# Designing a minibinder against an Emticicia lipocalin-like protein

The target was a lipocalin-like domain-containing protein from Emticicia.

Target sequence: MKNTVLLLVLLSALACKKPGEYVEPDWNKMFPIESRTFSLRFPTQDWKLVNQQGTDSYVGYFERGADKIYFDYGWYNGTINKDSNPKPLYYEETKIDGHKALIAKQPDGNDILLRAIIYQDSMTSTALSILNPSNEQEIISIFKTHRFK

Starting binder sequence: SEERREFEALYAQVLGLLEALIATSPPDDARAFKRVRDAVQDAAKRFRKRPSEIPFQFLRKVLSIILTQDTKDAAIFLRFNVAGYQAAVDAQ

A model of the two together, with the target as the first chain:
Amino acid sequence: MKNTVLLLVLLSALACKKPGEYVEPDWNKMFPIESRTFSLRFPTQDWKLVNQQGTDSYVGYFERGADKIYFDYGWYNGTINKDSNPKPLYYEETKIDGHKALIAKQPDGNDILLRAIIYQDSMTSTALSILNPSNEQEIISIFKTHRFK
Amino acid sequence: SEERREFEALYAQVLGLLEALIATSPPDDARAFKRVRDAVQDAAKRFRKRPSEIPFQFLRKVLSIILTQDTKDAAIFLRFNVAGYQAAVDAQ
């Protein structure tokens, strides 16, 4: 009786293990990349900035393999709404470096759109967006390192 | 009104560029541009009913992206812009 109960408890503990849990790296162990108007920090050194040209805003992307984080710094980036249709699968209102920020994961057909908007003021924001990120928690951690210059 | 005339000119320009992109792009990109066209048409419908900043600025952003980005990147950027526009009108 006692040995049977102990074995069942041990088997239950082993069956509850989940592989692949994301561990947020320390700020000091992340690698900064400076854009013209803001910076991000990355958990690995294999991310690269690609600047592009816009007419009324500063656009480009950061890339690592299949992951591309598109950015738009400037006027009107729309918003993120917790009651959108389709409803976000994840929604967070927070502050990043003291600035109001909205983060959401939204379905778009068979795809996942992961977006953040970080407000510099009433007119200007940084929009960060990625389609089908390989690791959503890692990308959210990167978004949360944003600093206006 | 002057504001309405400016909007209609912008709408015509954006719609014409989207139709050209739909006609000349690979199927997946053309599908994305058709969804952008739907959002642009919704913005025009909303503006005609009640002039406001949200549909006007959305069309300006769409134009900016089309004029400055290659086809593949434009298709992706505009998916994000459509999402931002939809969230903004839903918040009203």
């Amino acid at each position: 009786m006692k040995n049977t109960v102990l074995l069942l408890v041990l088997l239950s503990a082993l069956a509850c293990k989940k592989p692949g849990e994301y561990v947020e790296p320390d700020w000091n162990k992340m690698f900064p990349i400076e854009s013209r108007t803001f910076s991000l920090r990355f958990p690995t050194q294999d991310w690269k900035l690609v600047n592009q040209q816009g007419t009324d805003s500063y656009v480009g992307y950061f890339e690592r393999g299949a992951d591309k984080i598109y950015f738009d710094y400037g006027w009107y980036n729309g918003t993120i709404n917790k009651d959108s249709n389709p409803k976000p699968l994840y929604y967070e209102e927070t502050k990043i470096d003291g600035h109001k920020a909205l983060i959401a994961k939204q379905p778009d057909g068979n795809d996942i759109l992961l977006r953040a908007i970080i407000y510099q003021d009433s007119m200007t924001s940084t929009a960060l967006s990625i389609l089908n990120p390989s690791n959503e928690q890692e990308i959210i951690s990167i978004f949360k390192t944003h600093r206006f210059k | 009104s002057e504001e309405r005339r400016e909007f209609e000119a912008l709408y015509a320009q954006v719609l014409g560029l989207l139709e050209a992109l739909i006609a000349t792009s690979p199927p997946d990109d053309a599908r994305a541009f058709k969804r952008v066209r739907d959002a642009v048409q919704d913005a025009a419908k909303r503006f005609r009913k009640r002039p406001s900043e949200i549909p006007f600025q959305f069309l300006r952003k769409v134009l900016s992206i089309i004029l400055t980005q290659d086809t593949k990147d434009a298709a992706i950027f505009l998916r994000f812009n459509v999402a931002g526009y939809q969230a903004a009108v839903d918040a009203q």

All structures and binding effects described here were predicted by computation, not measured.

## Helix 2 and the end of helix 4

Carrying D29E, the binder was predicted to attach less firmly than the starting design. Neither aspartate nor the longer glutamate made a steady target contact from this position in helix 2. The binder's Thr68 stopped packing against the target's Gln53, but the contacts offered no clear link to so indirect a change. The starting design remained the current lead.

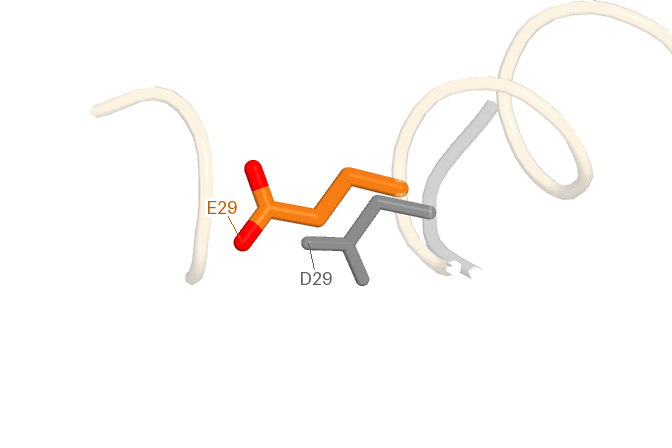
D29E, with the old side chain in gray and the new in orange; target residues, blue in these close-ups, are too distant to appear here. Throughout, dashed lines are the polar contacts of just the one model drawn; a bond that most other predictions lack is treated as absent in the text.

The computed effect of A88D on binding was favorable. Ala88, in helix 4, had only grazed the target's Tyr76 and Thr79. Aspartate formed a hydrogen bond to Tyr76 and packed against Gly78 and Thr79, while the binder's Arg60 and Lys61 gained packing on the same loop. A short polar side chain probably suited this site because it could reach a hydrogen-bond partner while adding little bulk. This variant became the current lead.

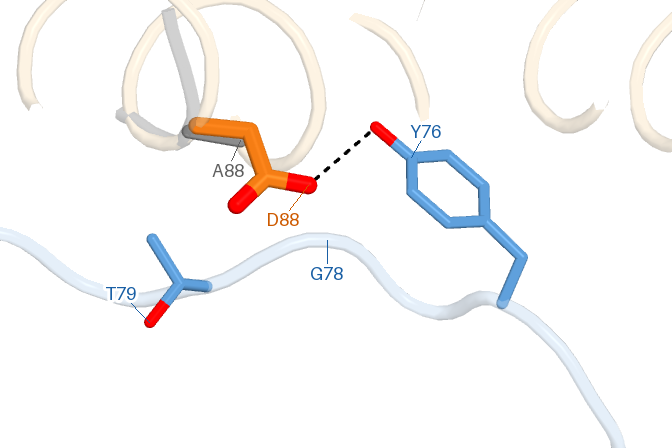
A88D beside the target's Tyr76, Gly78 and Thr79.

A87G appeared to have little effect on predicted binding. Removing the methyl group gave up packing on the target's Thr79 and Ile80, and the binder's Phe80 lost contact with the target's Ile130. New packing elsewhere, including binder Asp90 against target Asn81, may have compensated. The substitution was not kept.

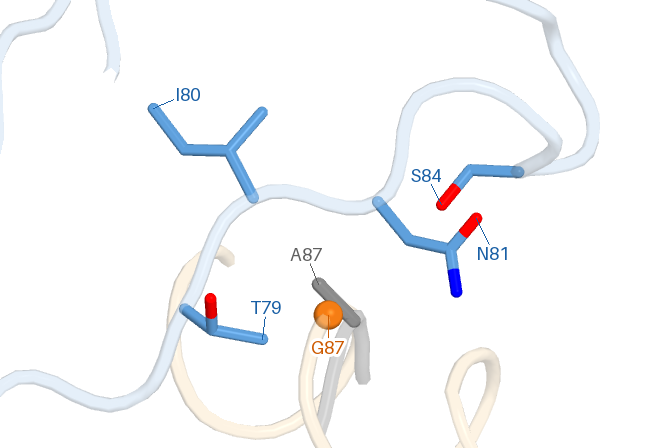
A87G near the target's Thr79, Ile80, Asn81 and Ser84.

In models of the complex, the variant with R35Q, R79G and D88L bound far less favorably than the current lead, and no reliable pose emerged. In the lead, both arginines formed salt bridges with the target's Asp108, and Arg79 also paired with Asp111 and packed on Leu131. The variant removed both positive charges facing this acidic patch, along with the hydrogen-bonding group at position 88. These losses could not be weighed separately, and the variant was dropped.

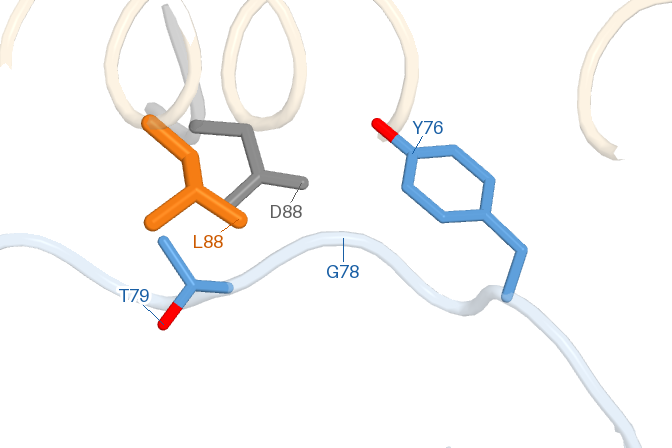
D88L, laid onto the earlier design's pose, with the target's Tyr76, Gly78 and Thr79.

## Helix 3 and the target's aromatic loop

With Q57L, the binder was expected to hold the target about as firmly as the current lead did. Glutamine and leucine both packed against the target's Trp75 and Tyr76. Making this helix 3 side chain more hydrophobic brought no new partners, and the lead was unchanged.

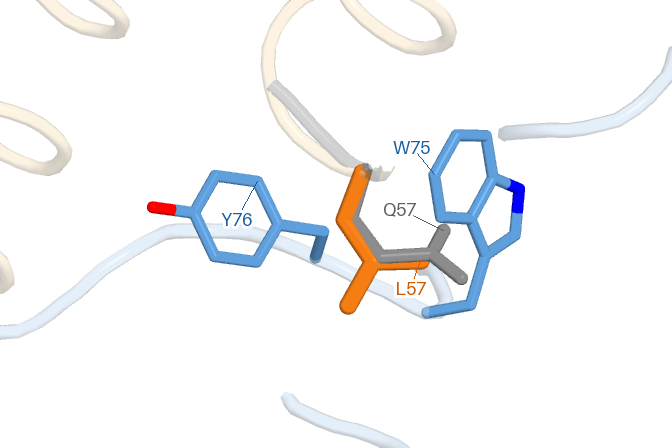
Q57L against the target's Trp75 and Tyr76.

The predicted effect of F58K was strongly unfavorable. Phe58 had packed on the target's Tyr76, whereas lysine made a hydrogen bond to that residue's backbone. The binder's Arg60 and Lys61 lost their packing on Trp75, and its Gly84 lost a backbone hydrogen bond to the target's Thr79. A flexible, charged chain was probably a poor replacement for a ring that helped seat this loop. Phenylalanine stayed.

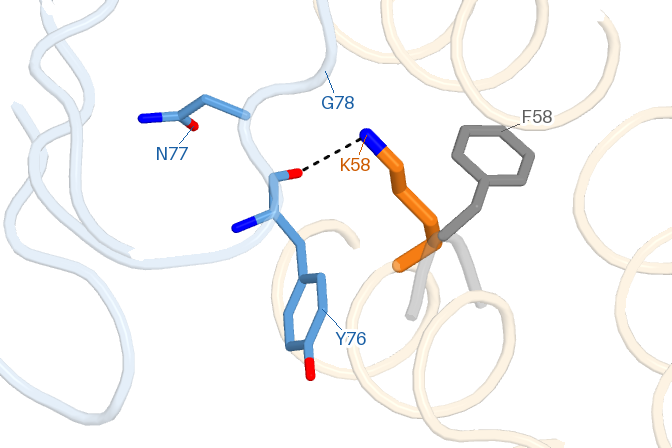
F58K beside the target's Tyr76, Asn77 and Gly78.

K61L appeared to leave predicted binding about the same. Lys61 had formed a salt bridge with the target's Asp72, hydrogen-bonded to Ser57 and the Trp75 backbone, and packed on Trp75 and Tyr76. Leucine only brushed Asp72 and Tyr76. Burying a charge costs favorable interactions with water, so the lysine's bonds may have been worth little overall. New contacts from the binder's Ser64, Ile76 and Phe77 may also have offset their loss. The lead kept its lysine.

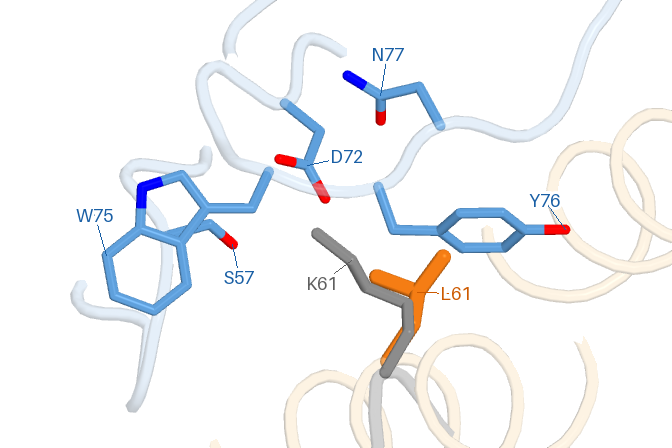
K61L among the target's Ser57, Asp72, Trp75, Tyr76 and Asn77.

The variant combining F58M, K61V and F77Y bound less favorably in the models than the current lead. Met58 and Val61 both packed on the target's Tyr76, but valine could not make the lysine's polar contacts. In helix 4, the binder's Tyr77 kept packing on the target's Val59 and Tyr70 and added hydrogen bonds to the backbone of Gly60 and Phe71. Those bonds did not yield a net gain, and no single substitution could be blamed. None was carried forward.

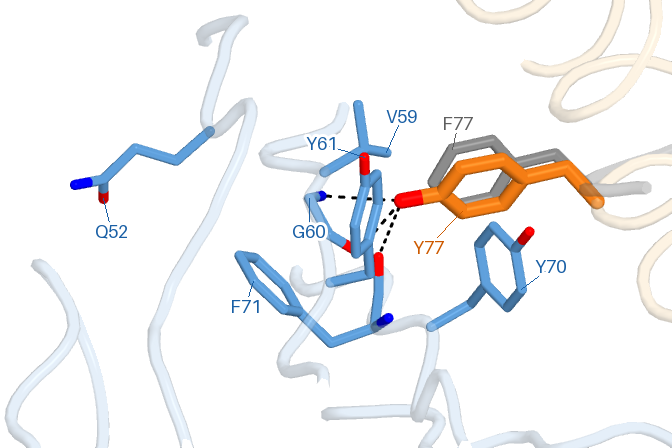
F77Y with the target's Gln52, Val59, Gly60, Tyr61, Tyr70 and Phe71.

## Helix 4 along the target's strands and loops

Carrying F77Y, F80L and G84A, the binder was predicted to attach less firmly. Its Tyr77 again hydrogen-bonded to the target's Gly60 backbone. The smaller Leu80 still packed on the target's Tyr70, Leu113 and Ser129 but fell short of Ile130 and Leu131. Ala84 lacked the backbone hydrogen bond that glycine had made with the target's Thr79, perhaps because its methyl group prevented a close approach. Either loss could have contributed, and the lead stood.

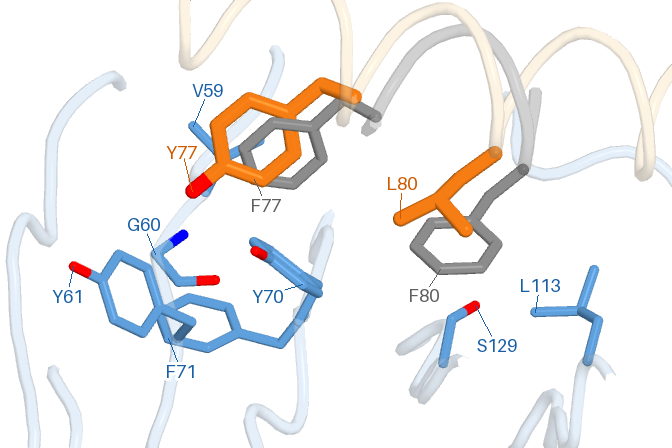
F80L and F77Y over the target's Val59, Gly60, Tyr70, Leu113 and Ser129.

The computed effect of I76V was essentially null. The binder's Ile76 packed on the target's Tyr70, and valine, also branched but one carbon smaller, did the same. The extra carbon seemed to contribute little, and the substitution was not adopted.

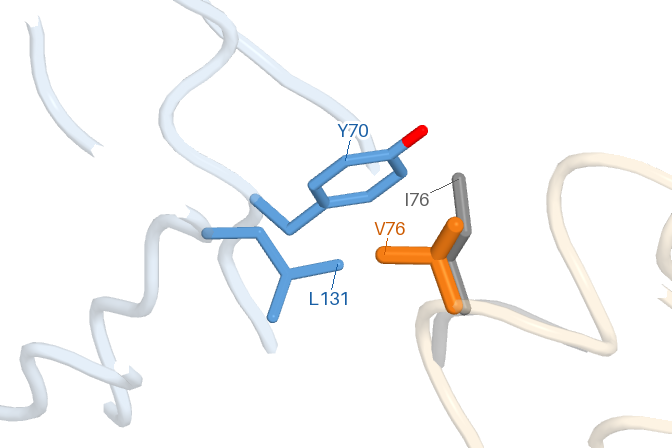
I76V near the target's Tyr70 and Leu131.

Together, A87P, D88E and A91S appeared to impair predicted binding severely. The binder shifted on the target. Pro87 made only slight contact with the target's Thr79, and Glu88 hydrogen-bonded to Thr79 and Tyr119 instead of Tyr76. Ser91 made no steady contact, where alanine had grazed the target's Asn81. Proline cannot donate a helical backbone hydrogen bond and may have distorted helix 4, although the longer acid could also have favored the shift. The variant was set aside.

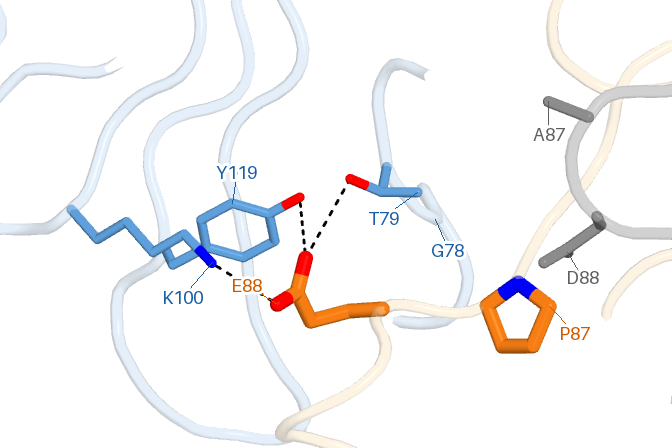
D88E and A87P, with the old binder laid onto the new pose, near the target's Gly78, Thr79, Lys100 and Tyr119.

In the models, the variant with I76H, R79Y and A87K bound far less favorably than the current lead and had no dependable pose. It replaced a nonpolar contact on the target's Tyr70 with histidine, removed the charge that paired with Asp108 and Asp111, and put a long lysine where alanine had fitted against Thr79 and Ile80. This was the second variant lacking the binder's Arg79 to lose a defined pose, which suggested that the arginine mattered without isolating its role. The lead was retained.

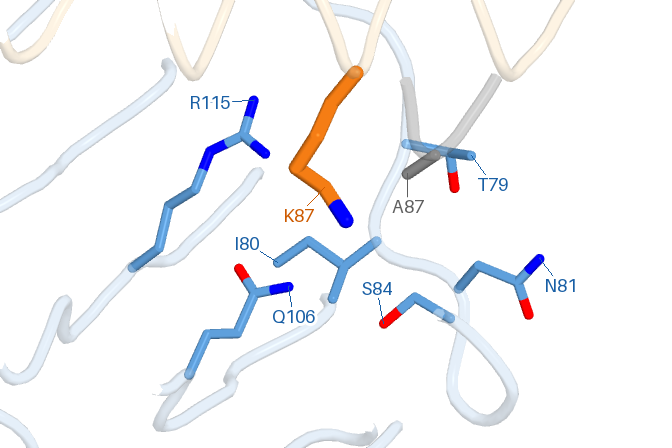
A87K with the target's Thr79, Ile80, Asn81, Ser84, Gln106 and Arg115.

## Aromatic contacts of helices 3 and 4

With Q57N, the binder was expected to attach with about equal firmness. Asparagine, though shorter than glutamine, still packed on the target's Trp75 and Tyr76, so this contact apparently did not need the extra length. The lead kept Gln57.

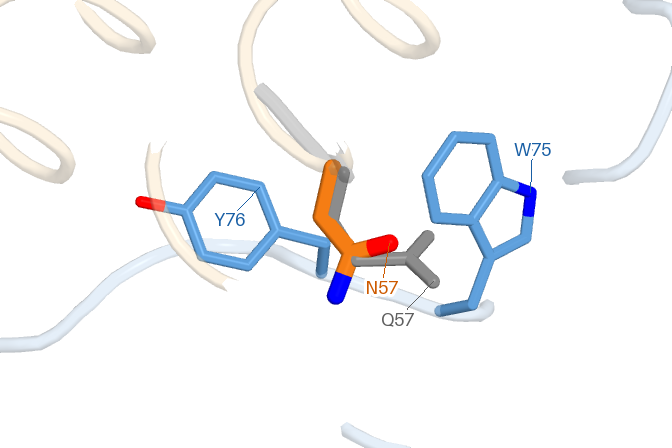
Q57N against the target's Trp75 and Tyr76.

The combined effect of F58Y, K61E and F80Y was computed to be strongly unfavorable, and the variant could not be placed on the target with confidence. Two rings that had served in packing each acquired a hydroxyl group, and position 61 reversed its charge. Since the neutral leucine had been tolerated there, repulsion between Glu61 and the target's Asp72 was a plausible contributor, though it was not tested alone. All three substitutions were discarded.

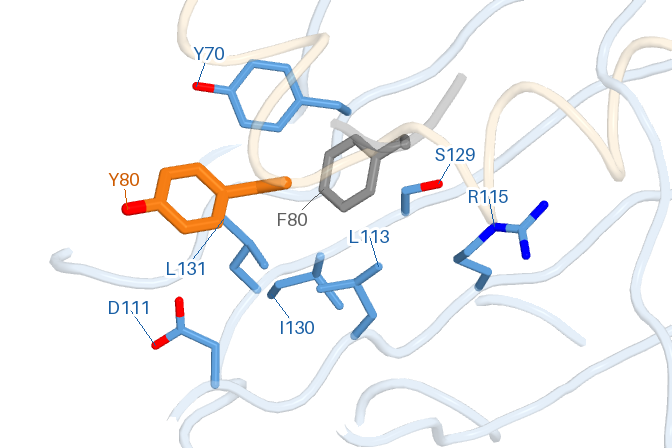
F80Y, laid onto the earlier design's pose, with the target's Tyr70, Asp111, Leu113, Arg115, Ser129, Ile130 and Leu131.

F80Y alone appeared to impair predicted binding, though less severely than the preceding combination. Like leucine before it, tyrosine kept contact with the target's Tyr70, Leu113 and Ser129 but lost Ile130 and Leu131. Its hydroxyl gained no hydrogen bond to the target. This largely nonpolar patch probably suited the shape and chemistry of a plain phenyl ring, and Phe80 stayed in the lead.

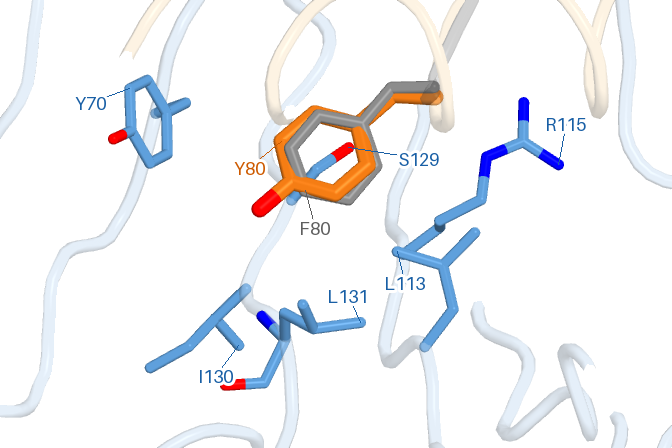
F80Y among the target's Tyr70, Leu113, Arg115, Ser129, Ile130 and Leu131.

The Q57M variant bound about as favorably in the models as the current lead. Methionine packed on the target's Trp75 and Tyr76, just as glutamine, leucine and asparagine had. The position seemed indifferent to polarity among these medium-sized side chains, and the lead did not change.

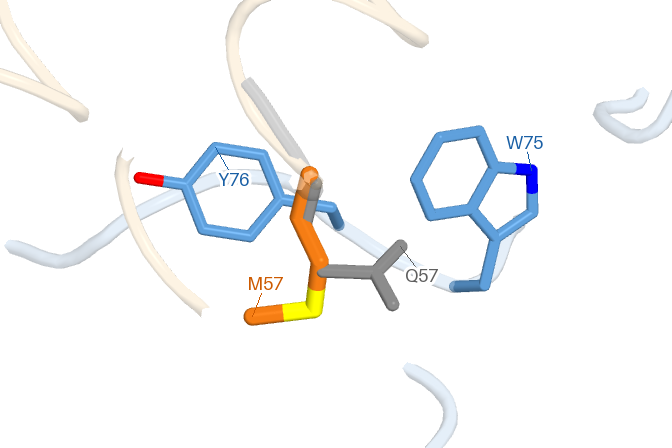
Q57M against the target's Trp75 and Tyr76.

## Side chains facing the target's strands

Carrying R35N, the binder was predicted to attach about as firmly as before. Arg35, in helix 2, had formed a salt bridge with the target's Asp108, while asparagine made no steady contact. The bridge was apparently dispensable, perhaps because the binder's Arg79 also engaged Asp108. This made position 35 a less likely cause of the large loss predicted for R35Q, R79G and D88L. The lead kept Arg35.

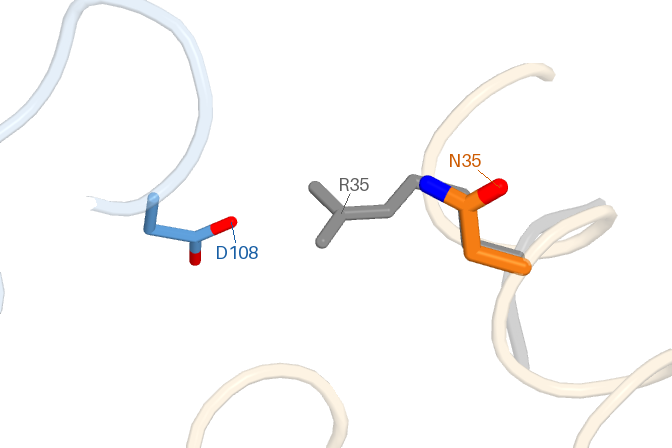
R35N near the target's Asp108.

The computed effect of Q57L, F77R and A87G together was favorable. Leu57 kept the packing on the target's Trp75 and Tyr76. Gly87 only skimmed the target loop, while the binder's Asp90 gained packing on Asn81 and Ser84 and a hydrogen bond to Ser84. Arg77 still packed on the target's Val59 and Tyr70, as phenylalanine had, and added hydrogen bonds to Gln52 and the backbone of Gly60 and Phe71.

Arginine can pack with its long stem while donating several hydrogen bonds from its tip. Since Q57L and A87G had each been neutral alone, F77R was the likeliest source of the gain, but it was never isolated and the three may have cooperated. Backbone bonds alone were not a sufficient explanation, since tyrosine had made them in two variants predicted to bind less well. This variant became the current lead.

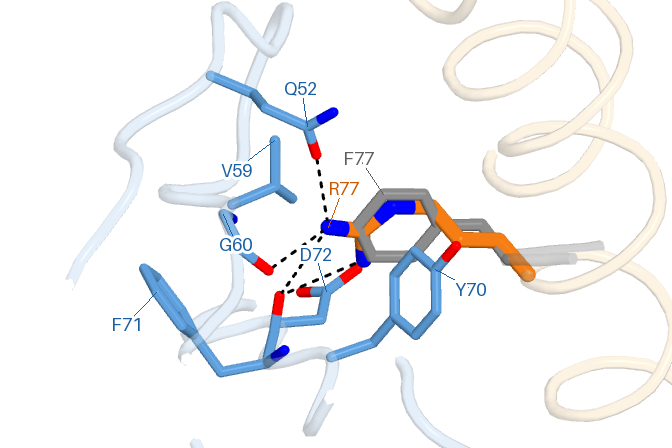
F77R with the target's Gln52, Val59, Gly60, Tyr70, Phe71 and Asp72.

## The resulting complex

That variant was the best design overall, carrying Q57L, F77R, A87G and A88D. Its interface was modelled with confidence, and it was predicted to bind far better than the starting design.

Final binder sequence: SEERREFEALYAQVLGLLEALIATSPPDDARAFKRVRDAVQDAAKRFRKRPSEIPFLFLRKVLSIILTQDTKDAAIRLRFNVAGYQGDVDAQ

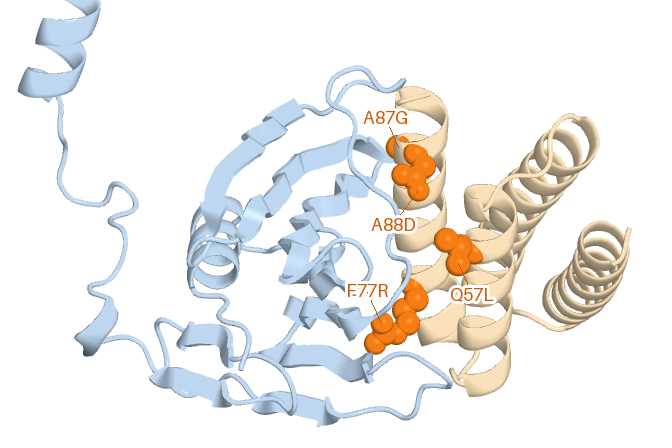
The whole final complex, with the target in pale blue, the binder in pale orange and the side chains that differ from the start as orange spheres.

## What the target wants from a binder

The predictions favored a binder whose helix 4 lay along the target's strands, with Phe80 on the patch around Tyr70 and Leu113 and a branched nonpolar residue at binder position 76. They favored Arg79 opposite the target's Asp108 and Asp111, and Arg77 reaching Gln52 and the strand backbone, although both rested on combined substitutions. The binder's Asp73, never varied, bonded to the target's Gln52, Lys68 and Tyr70.

Against the target loop running from Trp75 to Thr79, the models favored the binder's Phe58 for packing, Asp88 for a short hydrogen-bonding side chain and, less certainly, Gly84 for a close backbone approach. Binder positions 35, 57 and 61 tolerated the uncharged replacements tried singly, and position 87 accepted alanine or glycine.

The predictions argued against lysine at binder position 58, tyrosine at 80 and glutamate at 29. On the weaker evidence of combinations, they also discouraged removing Arg79, shrinking Phe80, placing an acid at 61 near the target's Asp72, and putting proline or lysine at 87.